Mutating a nanobody against a PepSY domain

The target, a PepSY domain-containing protein from Robiginitomaculaceae: MKRFMTGLSVASMLFAYSAFAFDNIKIKKSEVPAAALATAEYYAPGVTFFRYAYEDEEGVRVYEFEAIDPDGRHIEVDVLADGALQEIEWEKKMDEVPAGVRASLELKYPDMQVSFIEASIRPDGSFHYEFEGVDADGDFMDVEIVDTDLDVKRVATN

The starting binder, a 124-residue nanobody: QVQLVESGGGLVQAGGSLRLSCAASERTSIIIVMGWFRQAPGKEREFVAAIRLLGDSTDYADSVKGRFTISRDNNKNTISLQMNSLKPEDTAVYYCAALSRISDYTDEEQYDHWGQGTQVTVSS

Predicted structure:
Amino acid sequence: MKRFMTGLSVASMLFAYSAFAFDNIKIKKSEVPAAALATAEYYAPGVTFFRYAYEDEEGVRVYEFEAIDPDGRHIEVDVLADGALQEIEWEKKMDEVPAGVRASLELKYPDMQVSFIEASIRPDGSFHYEFEGVDADGDFMDVEIVDTDLDVKRVATN
Amino acid sequence: QVQLVESGGGLVQAGGSLRLSCAASERTSIIIVMGWFRQAPGKEREFVAAIRLLGDSTDYADSVKGRFTISRDNNKNTISLQMNSLKPEDTAVYYCAALSRISDYTDEEQYDHWGQGTQVTVSS
Repeated sequence: MKRFMTGLSVASMLFAYSAFAFDNIKIKKSEVPAAALATAEYYAPGVTFFRYAYEDEEGVRVYEFEAIDPDGRHIEVDVLADGALQEIEWEKKMDEVPAGVRASLELKYPDMQVSFIEASIRPDGSFHYEFEGVDADGDFMDVEIVDTDLDVKRVATN
Repeated sequence: QVQLVESGGGLVQAGGSLRLSCAASERTSIIIVMGWFRQAPGKEREFVAAIRLLGDSTDYADSVKGRFTISRDNNKNTISLQMNSLKPEDTAVYYCAALSRISDYTDEEQYDHWGQGTQVTVSS
């Protein structure tokens, strides 16, 4: 099970360790690399972070900064030790998912019972929607749909 | 660096409609919110509407609620502002703007990128 208290693709690592385990390590603000903190504060200047953590993913440490945005939603900013942004993530409800993404989900995974939705913005400007839930047999599923219809940011890219 | 290009401005009679568009072009950048601001002659620039690009949530200034609709145009890599029931007081230069950080999207000082503006003139 994935929650905002866990990082980026924490579901991939947590999937290996079960749904009840959170694989990130809570740390103090003072233990966060200065470059990573600067990046998180740059992208989220209007919020106060209430949780700092890291997760090691395939030999790469990702620092995770959790806050509540002005609309009352849990957000997470994920940053590498050198200050490179990995992504910014929001928890979403199904009615906040664009119709095209919902249609793709229903087409590709018609029997999925969704219990958690996370949307992210990546440094390349792409939008990703991650859906967690169970299949018809009750087995955990974690699927991702890239929203090509939100690709308004790629006009004139090249 | 994001480039924002507005189009669709012009002259219209009161009670009429116009549709503004804003195309964002960029190689790599994070854009969280896109919005519209307007500036009438001799007045300060004011917030009109904003849309969050993840999840399409929208917000509007009180003066335009129910008359203006901001939306994404998925097939053209643009956002649009549909302006209905136009009044002479809607006359202004309309600016598209983009916000790359999590901050107050009604505050123009928070926006990182601005278009050059498109004139909307509503005659009585």

The site spans the target's strand residues Ile88, Trp90, Ile121, Phe127 and Tyr129, its helical Tyr42 and Tyr43, and nearby loops. All three of the binder's recognition loops, CDR1 to CDR3, reach it. Numbering is sequential along each chain, rather than by an antibody scheme.

Every structure and outcome here is a model's prediction, unverified by experiment. Each design mutates the baseline, the best binder so far, and is compared with it.

1. Q: What does Ile32→Leu/Arg101→Trp do? A: The modelled interaction gets much weaker, with no reliable pose. In the baseline, CDR1's Ile32 rests on the target's Trp90, and CDR3's Arg101 lies against its Tyr42, Tyr43 and Pro45. Arginine's long, flexible chain may fit those rings better than a rigid indole, but either mutation could be responsible.

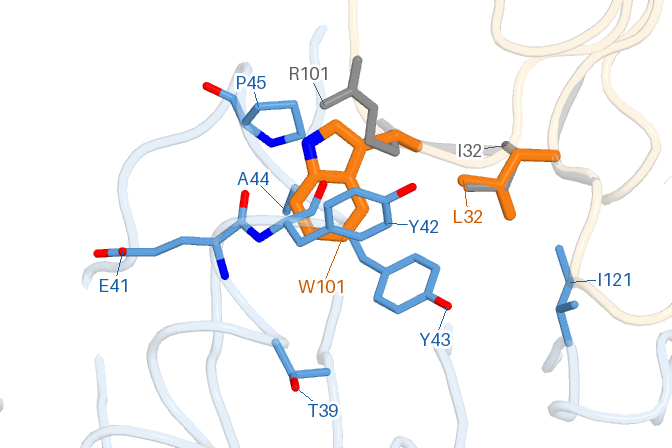
Arg101→Trp/Ile32→Leu on the baseline pose near the target's Tyr42, Tyr43 and Ile121, with old side chains gray, new ones orange and target residues blue. Dashes in these pictures mark polar contacts in a single prediction; only those that persist from model to model count as bonds in the text.

2. Q: How about Arg27→Gln/Tyr105→Gln? A: The modelled interaction is essentially unchanged, so the baseline stays. Arg27 in CDR1 only grazes the target's Asp124, as does its replacement. Tyr105 in CDR3 gives up a faint contact with the target's Asp71. Neither seems to contribute much here.

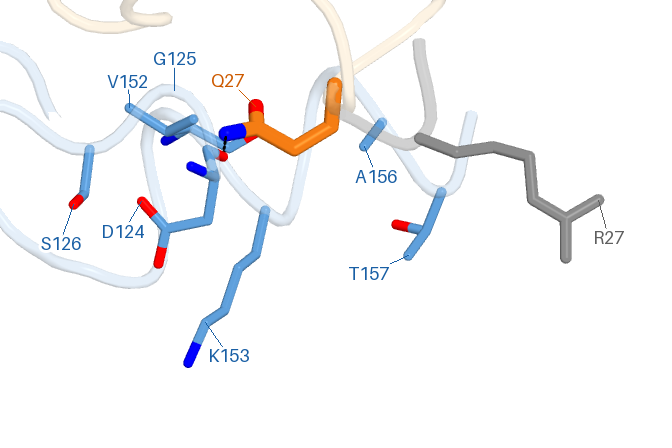
Arg27→Gln beside the target's Asp124 and Gly125.

3. Q: What happens with Ser29→Pro/Ile31→Lys/Arg101→Glu? A: The modelled interaction weakens sharply, and no dependable pose emerges. The two CDR1 residues had only light contacts, though proline could distort their loop. Glutamate shortens the side chain facing the target's Tyr42 and Tyr43 and reverses its charge.

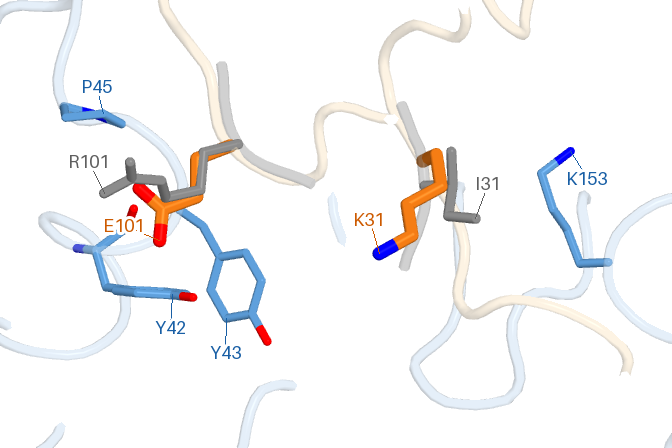
Arg101→Glu/Ile31→Lys on the baseline pose, with the target's Tyr42, Tyr43 and Lys153.

4. Q: And Glu26→Tyr/Arg27→Ser/Leu53→Val? A: The result is a much weaker modelled interaction, without a convincing pose. Glu26 and Arg27 only skim the target, while Leu53 in CDR2 sits against its Phe127. Valine may be too short to reach that ring, although the contacts don't settle the cause.

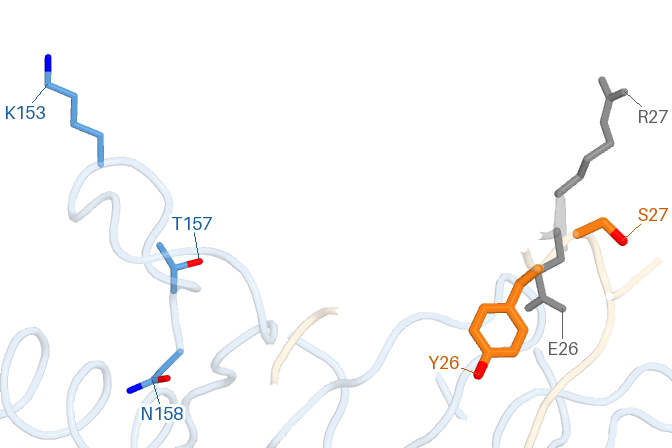
Arg27→Ser/Glu26→Tyr near the target's Lys153, Thr157 and Asn158.

5. Q: How does Thr28→Arg/Ser29→Ala/Leu53→Ile fare? A: The modelled interaction holds about level, and the baseline is kept. The pose shifts, yet Ile53 still meets the target's Phe127, suggesting that a hydrophobic side chain of leucine's size suffices. Positions 28 and 29 remain in glancing contact with the target's loop around Pro123.

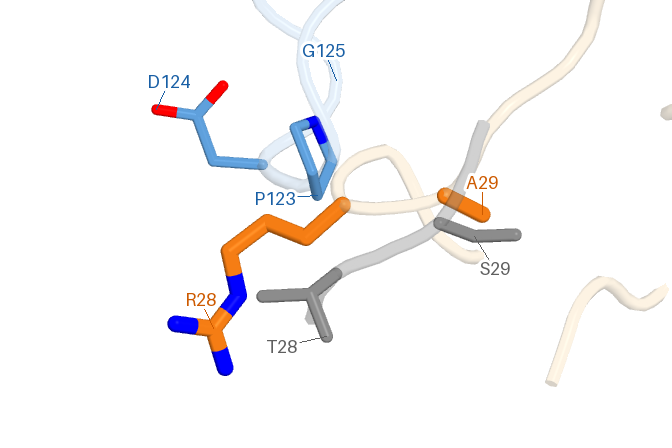
Thr28→Arg/Ser29→Ala next to the target's Pro123, Asp124 and Gly125.

6. Q: What comes of Ile32→Arg/Leu53→Gly/Leu54→Ile? A: The modelled interaction becomes far weaker, and the pose is unresolved. Leu54 in CDR2 normally nestles among the target's Trp90, Ala119, Ser120, Phe127 and Tyr129. This design reshapes it, removes its neighbour's side chain and puts a charge at position 32, all of which could disrupt packing on this largely nonpolar surface.

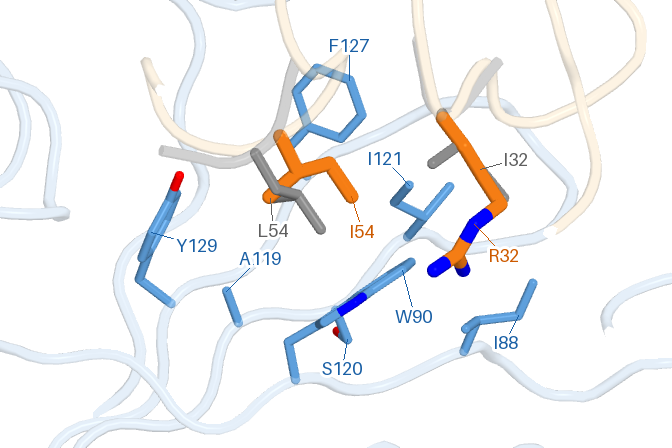
Leu54→Ile/Ile32→Arg on the baseline pose, among the target's Trp90, Ile121, Phe127 and Tyr129.

7. Q: What about Arg52→Asn/Ser100→Asp/Arg101→Ile? A: Again the modelled interaction is much weaker, with no trustworthy pose. Asparagine cannot reproduce the salt bridge from CDR2's Arg52 to the target's Asp71. In CDR3, Ser100 and Arg101 both face the target's Tyr42 and Tyr43, and isoleucine lacks arginine's reach. The three effects can't be separated here.

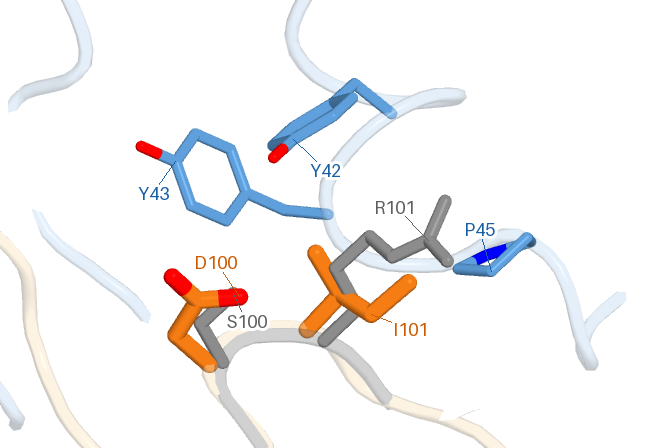
Arg101→Ile/Ser100→Asp on the baseline pose, facing the target's Tyr42, Tyr43 and Pro45.

8. Q: What does Glu26→Asp/Ser100→Asp/Tyr105→Arg do? A: The modelled interaction gets stronger, and all three mutations enter the baseline. Where serine merely brushed the target's Tyr42, Asp100 packs against it and makes a hydrogen bond, a natural role for a carboxylate near a tyrosine. Arg105 forms a salt bridge with the target's Asp71, while Asp26 makes no lasting contact. The binder's Arg52 also gains the target's Asp69 and Trp90, but sits near its positively charged Lys92. No single mutation can take the credit, though Asp100 is evidently acceptable in this setting.

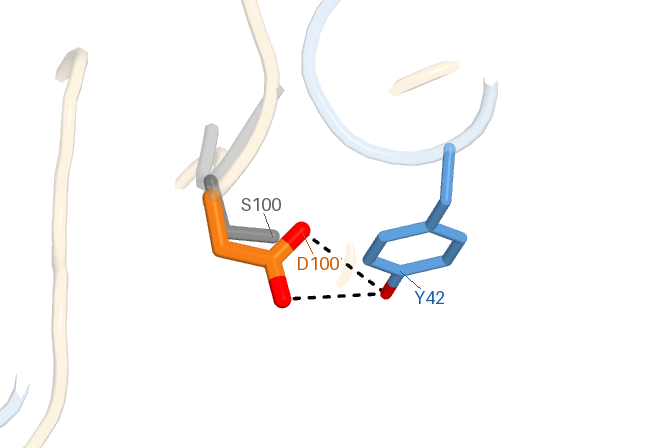
Ser100→Asp beside the target's Tyr42.

9. Q: Where does Ile30→Tyr/Ser103→Phe lead? A: To a much weaker modelled interaction and no settled pose. Ile30 in CDR1 fits against the target's Leu85 and Ile121, while Ser103 in CDR3 hardly reaches its Pro45. Either new aromatic ring may be too bulky for its place.

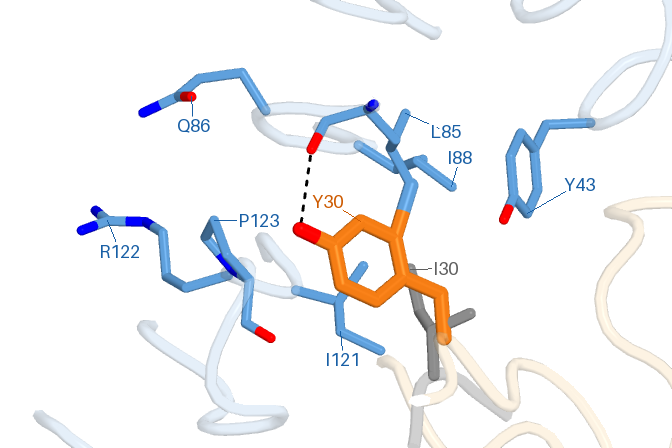
Ile30→Tyr near the target's Leu85, Ile88 and Ile121.

10. Q: How does Arg52→Tyr/Asp100→Val compare? A: The modelled interaction weakens. Tyr52 loses arginine's salt bridges to the target's Asp69 and Asp71, along with its packing on Trp90. Val100, whose side chain cannot hydrogen-bond, only grazes the target's Tyr42 and Tyr43. The binder's framework Arg72 also loses a salt bridge to the target's Asp147, so several losses may add up.

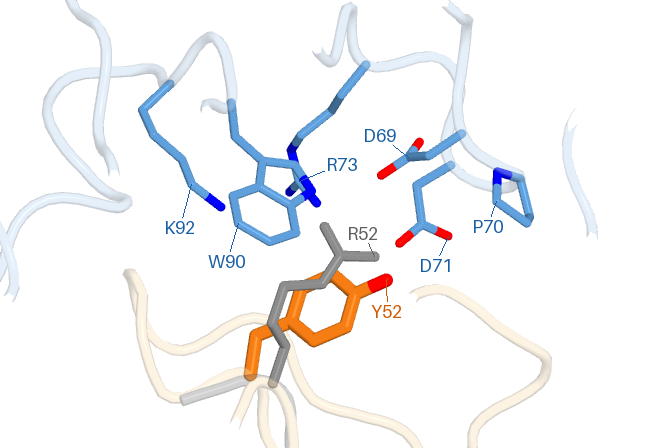
Arg52→Tyr with the target's Asp69, Asp71, Trp90 and Lys92.

11. Q: What happens with Ile32→Met/Leu53→His? A: The modelled interaction is weaker. Met32 extends its contacts from the target's Trp90 to Ile88 and Ile121, and the more polar His53 still meets Phe127. However, the binder's Asp100 comes away from the target's Tyr42. Extra packing in one loop may come at another's expense.

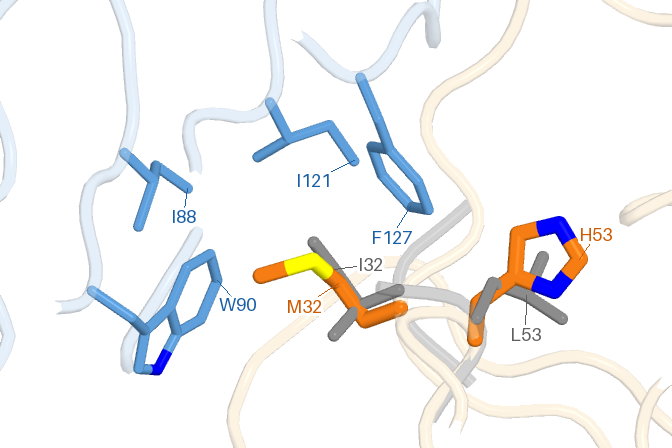
Ile32→Met/Leu53→His against the target's Ile88, Trp90, Ile121 and Phe127.

12. Q: And Leu54→Ile/Ser103→Asp? A: The modelled interaction gets much weaker. Ile54 keeps the target's Trp90, Ala119 and Phe127 and adds Ile121, but loses Ser120, Tyr129 and the backbone hydrogen bond to Lys92. Position 103 stays marginal beside the target's Pro45. Isoleucine's branch close to the backbone is the likelier problem, though the added charge may also matter.

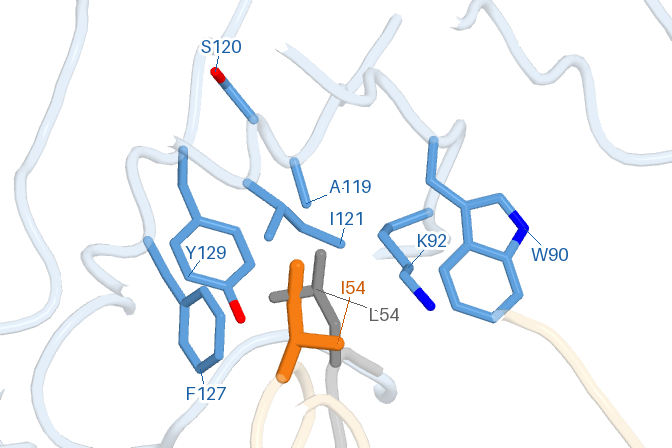
Leu54→Ile among the target's Trp90, Lys92, Phe127 and Tyr129.

13. Q: What does Ser29→Asp/Arg101→Ile do? A: A far weaker modelled interaction results, with no reliable pose. Ser29 only skims the target's Gly125, whereas Arg101 now hydrogen-bonds to its Tyr42 as well as packing there. Isoleucine's side chain cannot make that bond. Every replacement of Arg101 has accompanied a lost pose, which suggests it is an anchor.

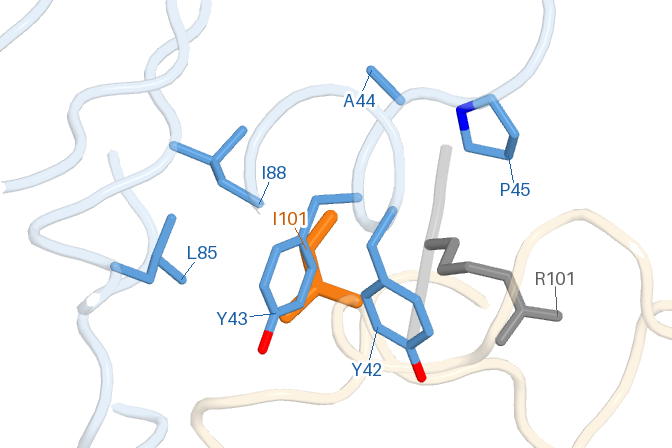
Arg101→Ile on the baseline pose, by the target's Tyr42, Tyr43 and Pro45.

14. Q: How about Ile32→Phe/Gly55→Asn/Arg105→Gly? A: The modelled interaction gets weaker. Phe32 leaves the target's Trp90 for Tyr43, Ile88 and Ile121, Asn55 in CDR2 leans on its Glu96, and Gly105 gives up the Asp71 salt bridge. The pose shifts, and the binder's Arg52 loses both salt bridges and its Trp90 contact. The larger ring may be displacing the binder.

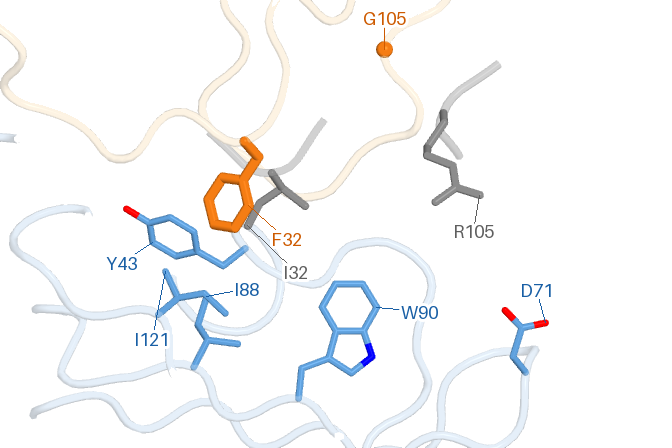
Ile32→Phe/Arg105→Gly with the target's Tyr43, Asp71, Ile88 and Trp90.

15. Q: What comes of Asp56→Ile/Ser103→Gly/Arg105→Tyr? A: The modelled interaction strengthens, making this the new baseline. Asp56 in CDR2 had no stable contact, but Ile56 packs on the target's Pro98 and forms a backbone-to-backbone hydrogen bond with its Glu96. Removing a negative charge near that glutamate may help, and the binder's Gly55 regains a backbone bond to the target's Tyr129 that design 8 had lost. Gly103 and the restored Tyr105 make no lasting contacts. The salt bridges from positions 52 and 105 disappear, as does Ile32's contact with the target's Trp90, so these appear dispensable here.

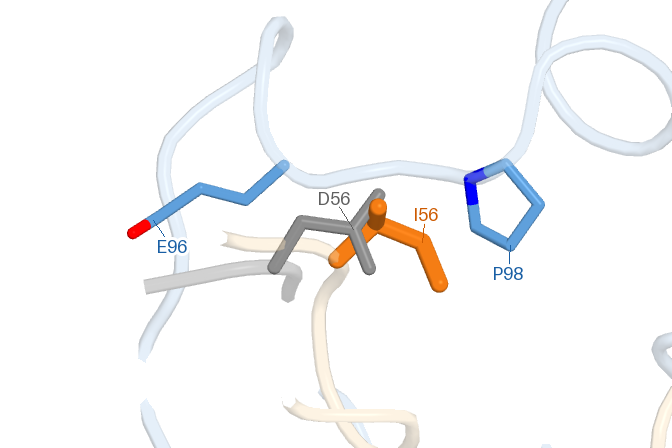
Asp56→Ile beside the target's Glu96 and Pro98.

16. Q: How does Arg52→Ile/Glu109→Asp fare? A: The modelled interaction gets stronger, and both mutations are kept. Arg52, now without its salt bridges, was resting on the target's Trp90 close to the like charge of Lys92. Isoleucine preserves the packing and removes that repulsion. This is the likelier explanation, since CDR3's position 109 has no persistent target contact before or after.

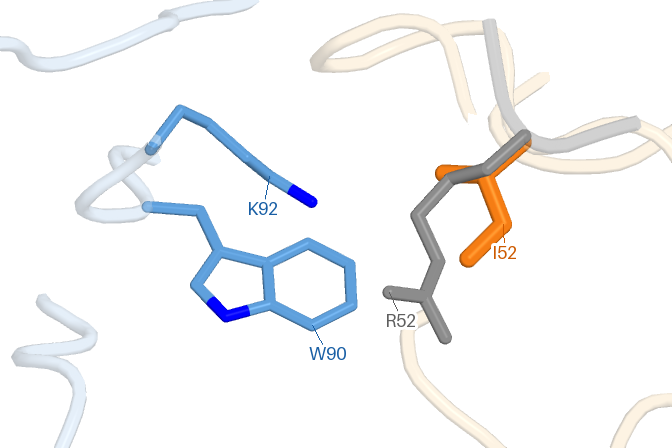
Arg52→Ile next to the target's Trp90 and Lys92.

Design 16 is the best overall, with a confidently predicted interface and a much stronger modelled interaction than the starting binder. It carries Glu26→Asp/Arg52→Ile/Asp56→Ile/Ser100→Asp/Ser103→Gly/Glu109→Asp.

Its sequence: QVQLVESGGGLVQAGGSLRLSCAASDRTSIIIVMGWFRQAPGKEREFVAAIILLGISTDYADSVKGRFTISRDNNKNTISLQMNSLKPEDTAVYYCAALDRIGDYTDEDQYDHWGQGTQVTVSS

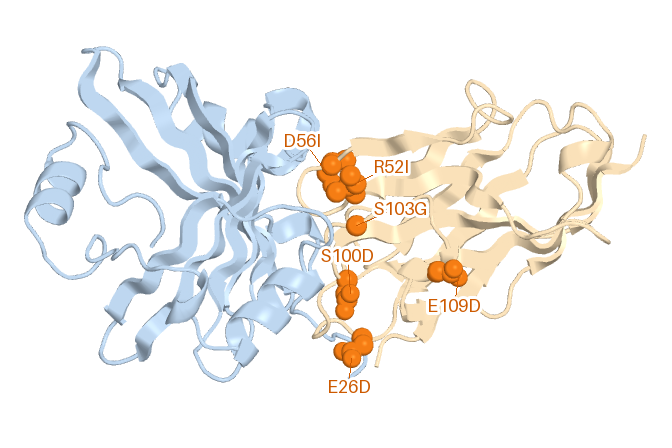
The final complex, with the target pale blue, the binder pale orange and side chains that differ from the start as orange spheres.

What does this target want? The predictions favor aliphatic binder side chains on its hydrophobic strands: Ile30 against Leu85 and Ile121, Ile52 against Trp90, leucine or isoleucine at 53 against Phe127, and Leu54 between Trp90 and Phe127. Beside them, the binder's Gly55 and Ile56 supply backbone hydrogen bonds to the target's Tyr129 and Glu96, with Ile56 also covering Pro98.

At the target's Tyr42 and Tyr43, the predictions favor packing combined with hydrogen bonding, through the side chains of the binder's Asp100 and Arg101 and the backbone of Ile102. The binder's Arg72 complements the target's Asp147 and Asp149, while salt bridges to Asp69 and Asp71 look optional.

The changes to avoid, each inferred from designs with several mutations, are replacing the binder's Arg101, Leu54 or Ile32, shrinking Leu53, putting an aromatic ring at 30, and leaving an unpaired positive charge near the target's Lys92.